The surface covered by this 77-residue minibinder joined a helix, a strand and an adjoining loop of an Lrp/AsnC family leucine-responsive transcriptional regulator from Pseudomonas. Every structure and binding effect here came from computation, not measurement.

Target: MSGLDSIDQKILQILTADARTSISEIARRVHKSRTAVESRIERMEAQGTILGYTVRCAADSHCGPGHTSFMQFVNNGTDVCSQVWDSIKDHPGVLEAYSLFGNVDMLVRYDHVTIGNVVDFKETVLATGLVRSVVIMPVLRHWQHQ

Starting binder: DSDGELTISIDDDDDYDSQQLVLDFLRLVLANHDDDIDIIIEIDNDNELRITFDNSDDAEYYKELLKDYLEKVKRRR

The binder's first helix lay across the target's I115, P138 and L140. Its second strand paired with the target's backbone at I136, and the turn beyond reached the target's K122 and E123.

In round one, the Y16V/E42Y variant, set against the starting design, was predicted to be an equivalent binder. On the helix, valine only grazed the target's I115 and G116 and gave up V119, while the strand's new tyrosine added the target's M137 to V135. Loss and gain may have cancelled, and the start remained the running best.

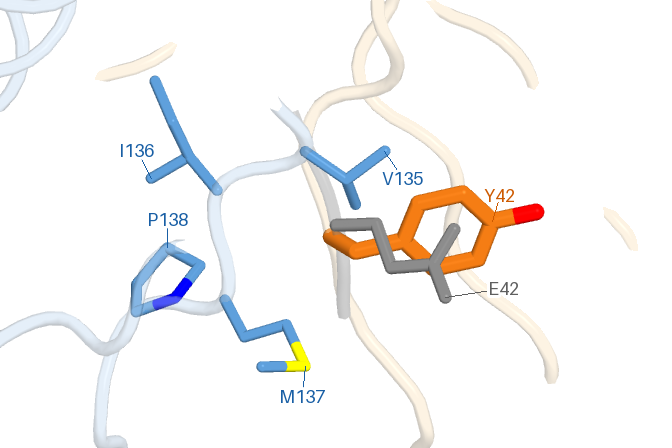
E42Y beside the target's V135 and M137, with the old side chain gray, the new one orange and target residues blue. These views use one predicted model apiece and draw its polar contacts as dashes; the description keeps to bonds found in a majority of the models.

Applied to the running best, D11N/Q20D/N47D strongly disfavored predicted binding, leaving no reliable placement. Binder loop residue D11 had made no lasting contact, but Q20 had hydrogen-bonded to the target's I115 backbone, and N47 to K122 and E123. An aspartate at 47 might have repelled E123, though no substitution was tested alone.

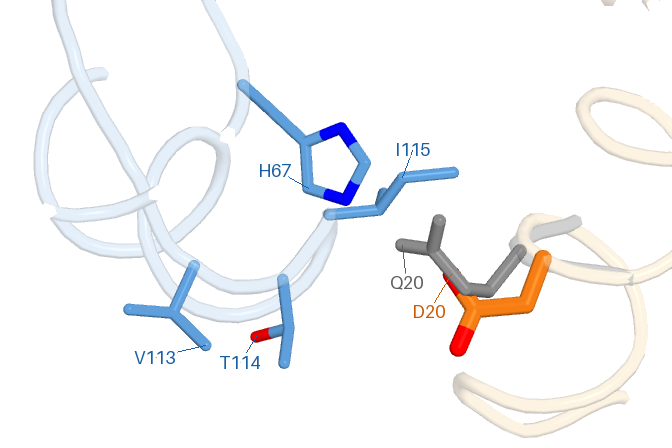
Q20D, overlaid on the earlier pose, near the target's T114 and I115.

With Q19V/L30Q/N45L, the target was expected to be held far more weakly, and the complex became uncertain. Binder Q19 had been peripheral, whereas L30 had rested against the target's L140 and R141, and N45 had hydrogen-bonded to the V134 backbone. Leucine cannot form side-chain hydrogen bonds, and glutamine is a poorer partner for L140, so either could have contributed.

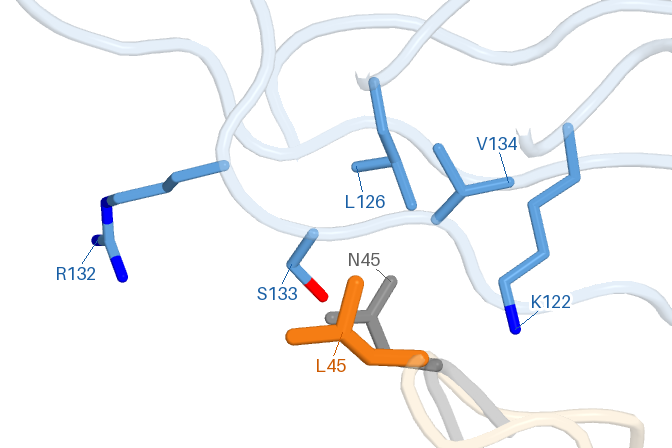
N45L near the target's R132, S133 and V134.

Introduced next, I41F/E42Q produced no net change in predicted binding. On the binder's strand, phenylalanine reached beyond the target's L140 to I115 and P138, while glutamine kept the contact with V135. The added contacts brought no evident reward, and the pair was left behind.

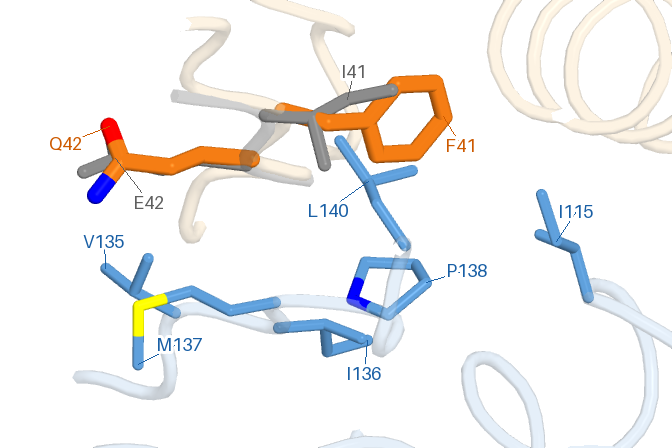
I41F/E42Q beside the target's I115, V135, P138 and L140.

The D35A/I43V variant was modelled as a far weaker binder, without a dependable pose. Alanine removed the binder loop's salt bridge to the target's R141. Valine shortened the side chain that had lain against the target's I115 and I136 at the strand pairing, possibly loosening that hydrophobic fit.

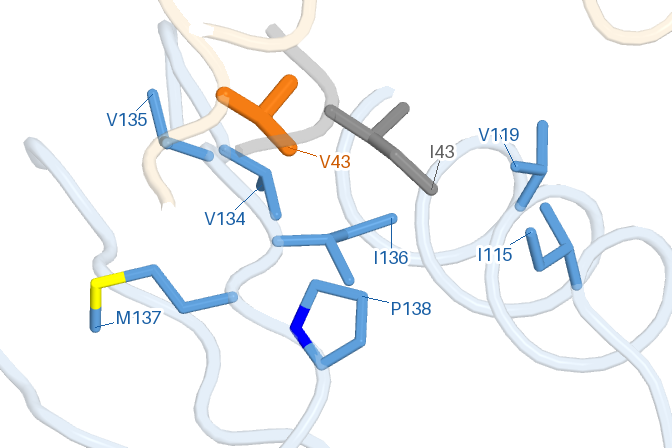
I43V, overlaid on the earlier pose, near the target's I115 and I136.

In round six, E5I/I41V favored predicted binding and became the running best. Binder position 5 stayed clear of the target, while V41 touched P138 as well as L140. The smaller side chain may have seated the strand better, or isoleucine may have steadied the binder's first strand; the contacts did not settle it.

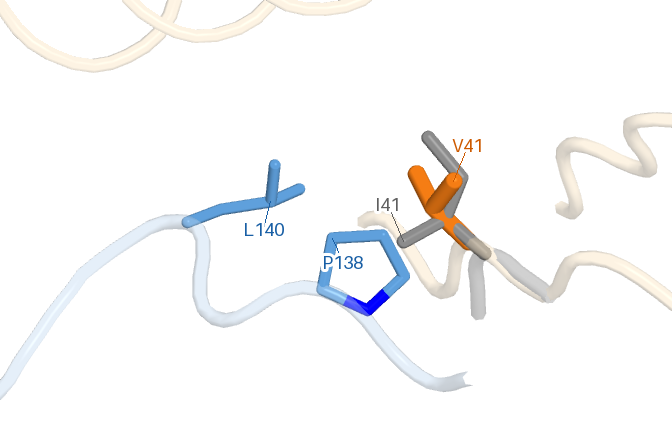
I41V against the target's P138 and L140.

Adopting D15T/R27K/N45L was expected to loosen the hold on the target greatly, and no convincing complex emerged. Binder D15 had only skimmed the target's G116, but R27 had lain along H67 and L140 and hydrogen-bonded to the V139 backbone. Lysine kept the charge without arginine's flat, branched tip, and leucine again removed the amide at 45.

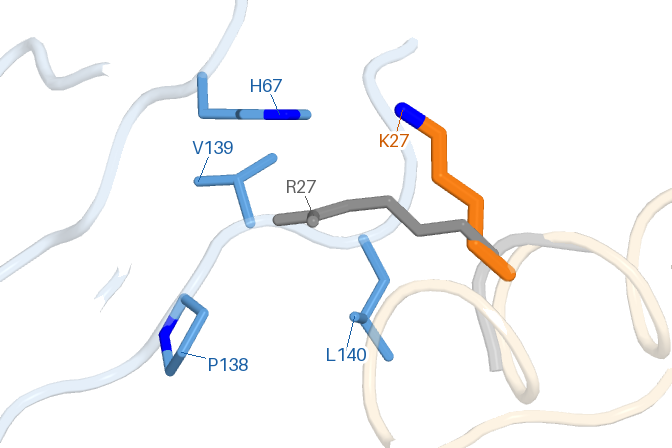
R27K, overlaid on the earlier pose, near the target's H67, V139 and L140.

Y16D/N47E produced a large loss in computed binding, with no trustworthy arrangement. Aspartate put a charge where the binder's tyrosine had covered the target's nonpolar I115, G116 and V119. Glutamate at 47 could suit the target's K122 but might repel its neighbor E123.

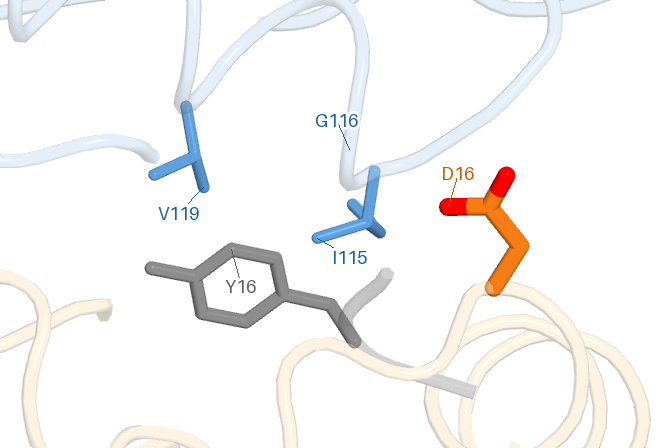
Y16D, overlaid on the earlier pose, near the target's I115, G116 and V119.

Set against the running best, Q20I/I37E was a much weaker binder in the prediction, its position unresolved. Isoleucine at 20 could not reproduce glutamine's hydrogen bond to the target's I115 backbone. Binder I37 had only brushed the target's R141, so a charge there may instead have disturbed the binder's own loop.

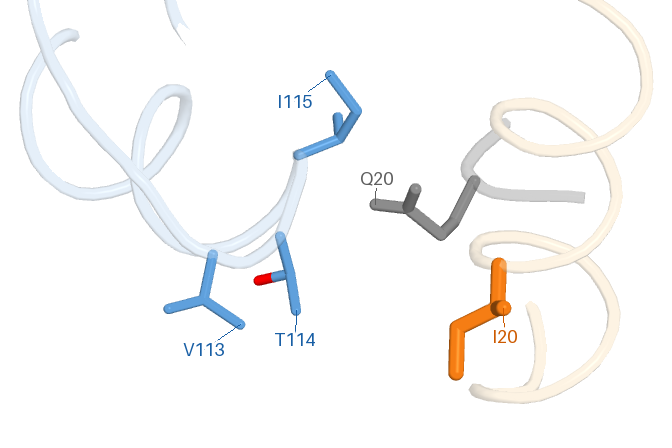
Q20I, overlaid on the earlier pose, near the target's T114 and I115.

In round ten, Q19A/Q20D favored computed binding and was carried forward. Binder position 19 remained marginal, while D20 kept the hydrogen bond to the target's I115 backbone and settled against T114 and I115. Aspartate suits the free backbone NH groups at the start of a helix, a plausible explanation here. Its presence suggested that round two's loss owed more to the accompanying substitutions.

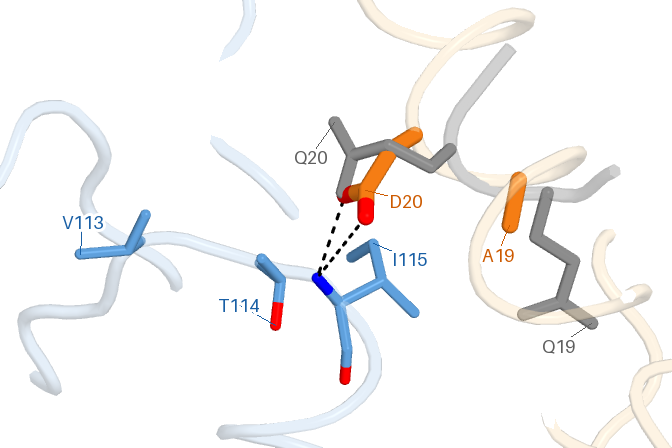
Q19A/Q20D beside the target's T114 and I115.

With D20F/L30R, the predicted hold on the target was much weaker, and the binder could not be placed reliably. Phenylalanine removed the hydrogen-bond acceptor facing the target's I115, and arginine brought a positive charge toward the target's R141. Either could have hurt.

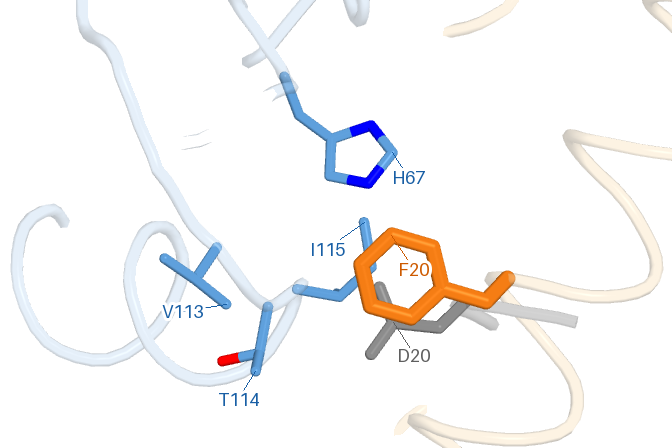
D20F near the target's T114 and I115.

D24N/N47V produced a steep loss in predicted binding and left the pose in doubt. Binder D24 had made only glancing contact with the target's H67. Valine, however, could not replace N47's hydrogen bonds to the target's K122 and E123, making it the likelier cause.

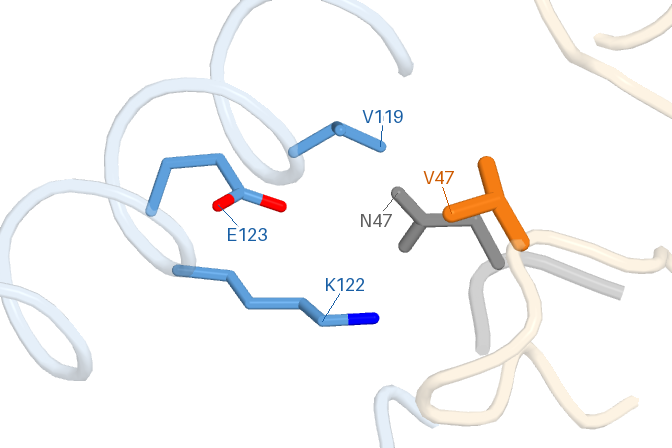
N47V near the target's K122 and E123.

The Y16F/R27Q variant was computed to be a far weaker binder, lacking a credible pose. Phenylalanine retained the ring that had met the target's G116 and V119, dropping only a hydroxyl. Glutamine shortened and neutralized the side chain spanning the target's H67, V139 and L140, which seemed the greater disruption.

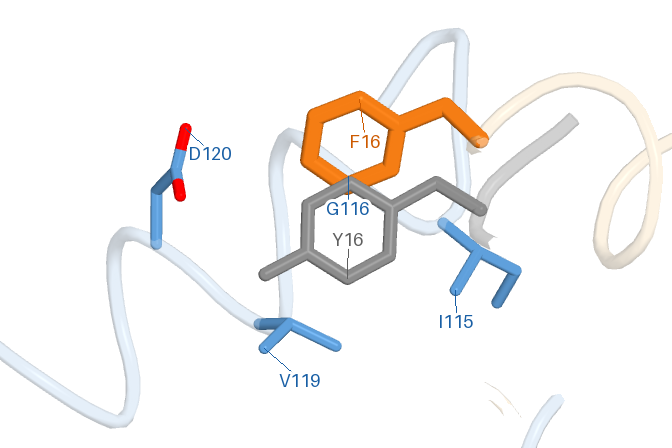
Y16F, overlaid on the earlier pose, near the target's G116 and V119.

Applied to the running best, I10L/D35P/L49M favored predicted binding and replaced it. Binder L10 just reached the target's V119, M49 stayed off the interface, and P35 surrendered the salt bridge to R141. Binder R27 regained a hydrogen bond to H67, and I39 its contact with L140. Proline may have stiffened the loop; in any case the salt bridge was dispensable here, turning suspicion for round five toward I43V.

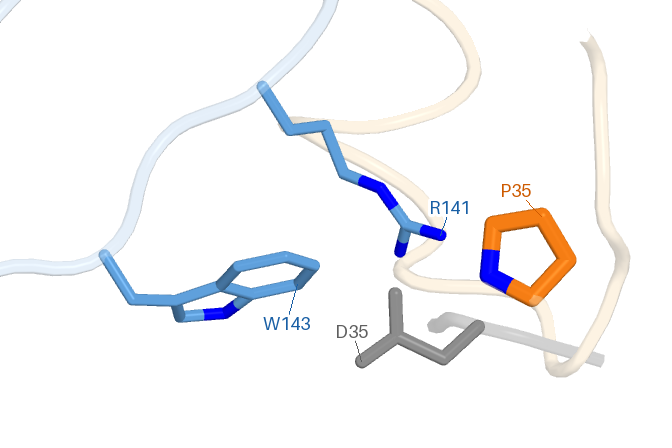
D35P near the target's R141 and W143.

With L23Y/L30D, the target was expected to be held more weakly. Tyrosine extended from the target's I115 and P138 to H67, V139 and L140, and aspartate formed a salt bridge with R141. But binder R27 lost its contacts with H67 and the V139 backbone, suggesting that the tyrosine had displaced a useful neighbor.

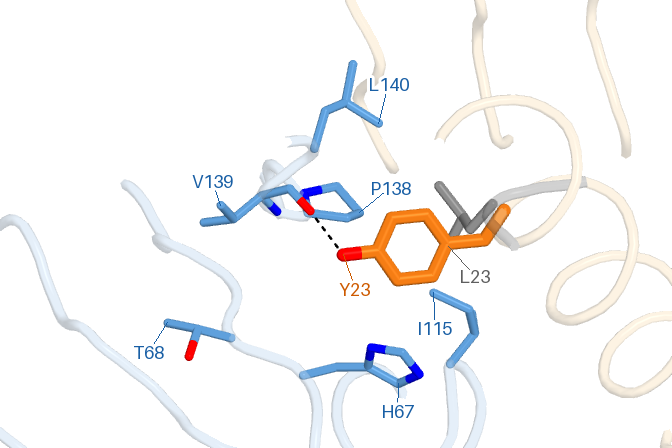
L23Y among the target's H67, I115, P138, V139 and L140.

R27Y/D44N produced a loss in modelled binding. Tyrosine reproduced arginine's contacts with the target's H67, V139 and L140, and N44 kept the backbone hydrogen bond to K122. The contacts did not explain the decline, although losing a negative charge near the target's K122 might have mattered.

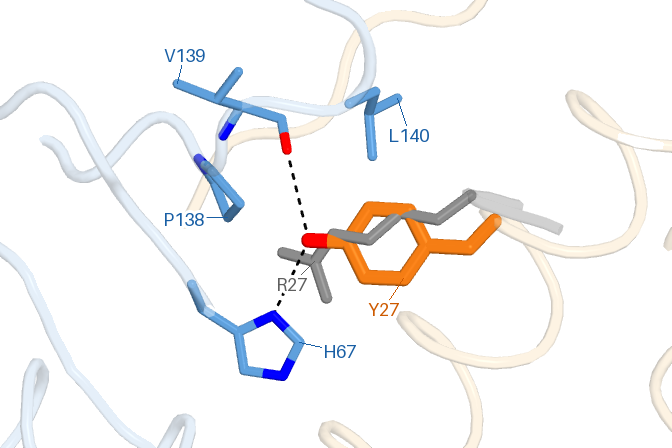
R27Y beside the target's H67, V139 and L140.

The V41P/N45E variant was predicted to be a far weaker binder. Proline still touched the target's P138 and L140, but lacks the backbone NH a regular strand needs. Glutamate kept the backbone bond to the target's K122 yet lost S133 and the hydrogen bonds to the R132 and V134 backbones, which favor a donor such as asparagine.

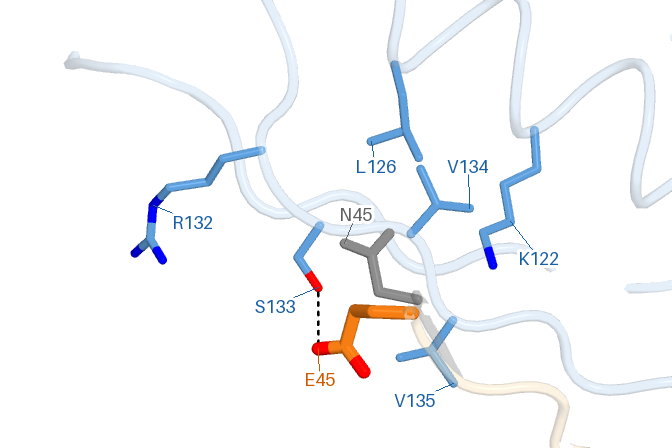
N45E near the target's K122, R132, S133 and V134.

In round eighteen, V22T/E42M favored predicted binding and was kept. Binder position 22 remained off the interface, and methionine, like glutamate, lay against the target's V135. A nonpolar partner may suit that valine better, but the pair was not separated, and binder R27 and I37 lost hydrogen bonds to the target's H67 and R141.

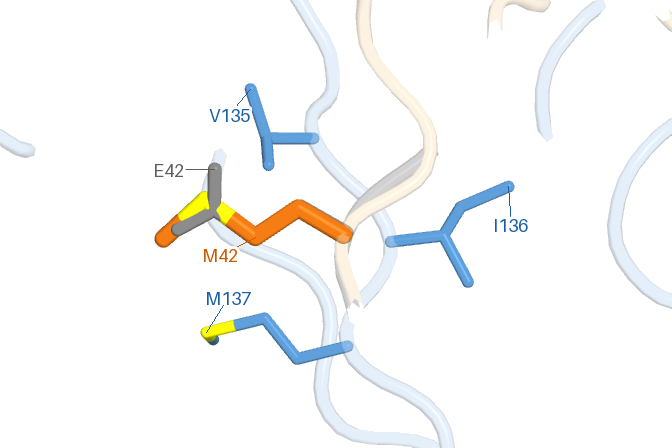
E42M beside the target's V135 and M137.

The overall best carried E5I/I10L/Q19A/Q20D/V22T/D35P/I41V/E42M/L49M. It was predicted to bind far better than the start, with a confidently modelled interface.

Final binder: DSDGILTISLDDDDDYDSADLTLDFLRLVLANHDPDIDIIVMIDNDNEMRITFDNSDDAEYYKELLKDYLEKVKRRR

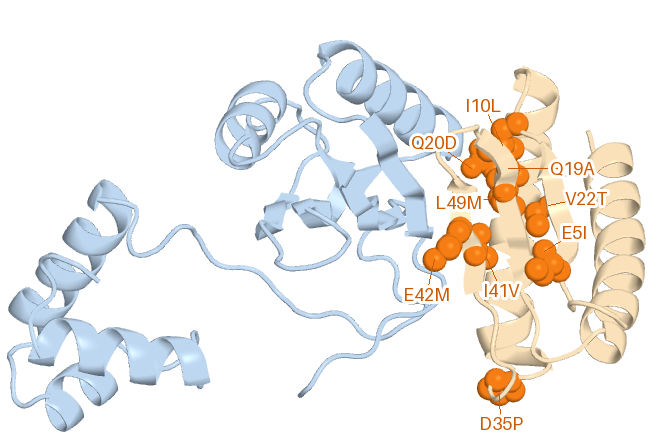
The final complex, with the target pale blue, the binder pale orange and side chains that differ from the start as orange spheres.

The predictions favored a hydrophobic center, with binder L23, L30, I39, V41 and I43 covering the target's I115, I136, P138 and L140, M42 against V135, Y16 over V119, and the strands paired at I136. Around it they favored specific polar groups: an acceptor such as D20 for the target's I115 backbone, R27 reaching H67 and V139, and the neutral amides of N45 and N47 facing the R132–V134 stretch and K122/E123.

They disfavored variants with hydrophobic residues at binder position 20, acidic or hydrophobic replacements at 45 or 47, substitutions for L30 or R27, a shorter side chain at 43, or added bulk at 23. Since substitutions always came in groups, these remained inferences about individual positions. Neither extra contacts nor a salt bridge to the target's R141 guaranteed better predicted binding.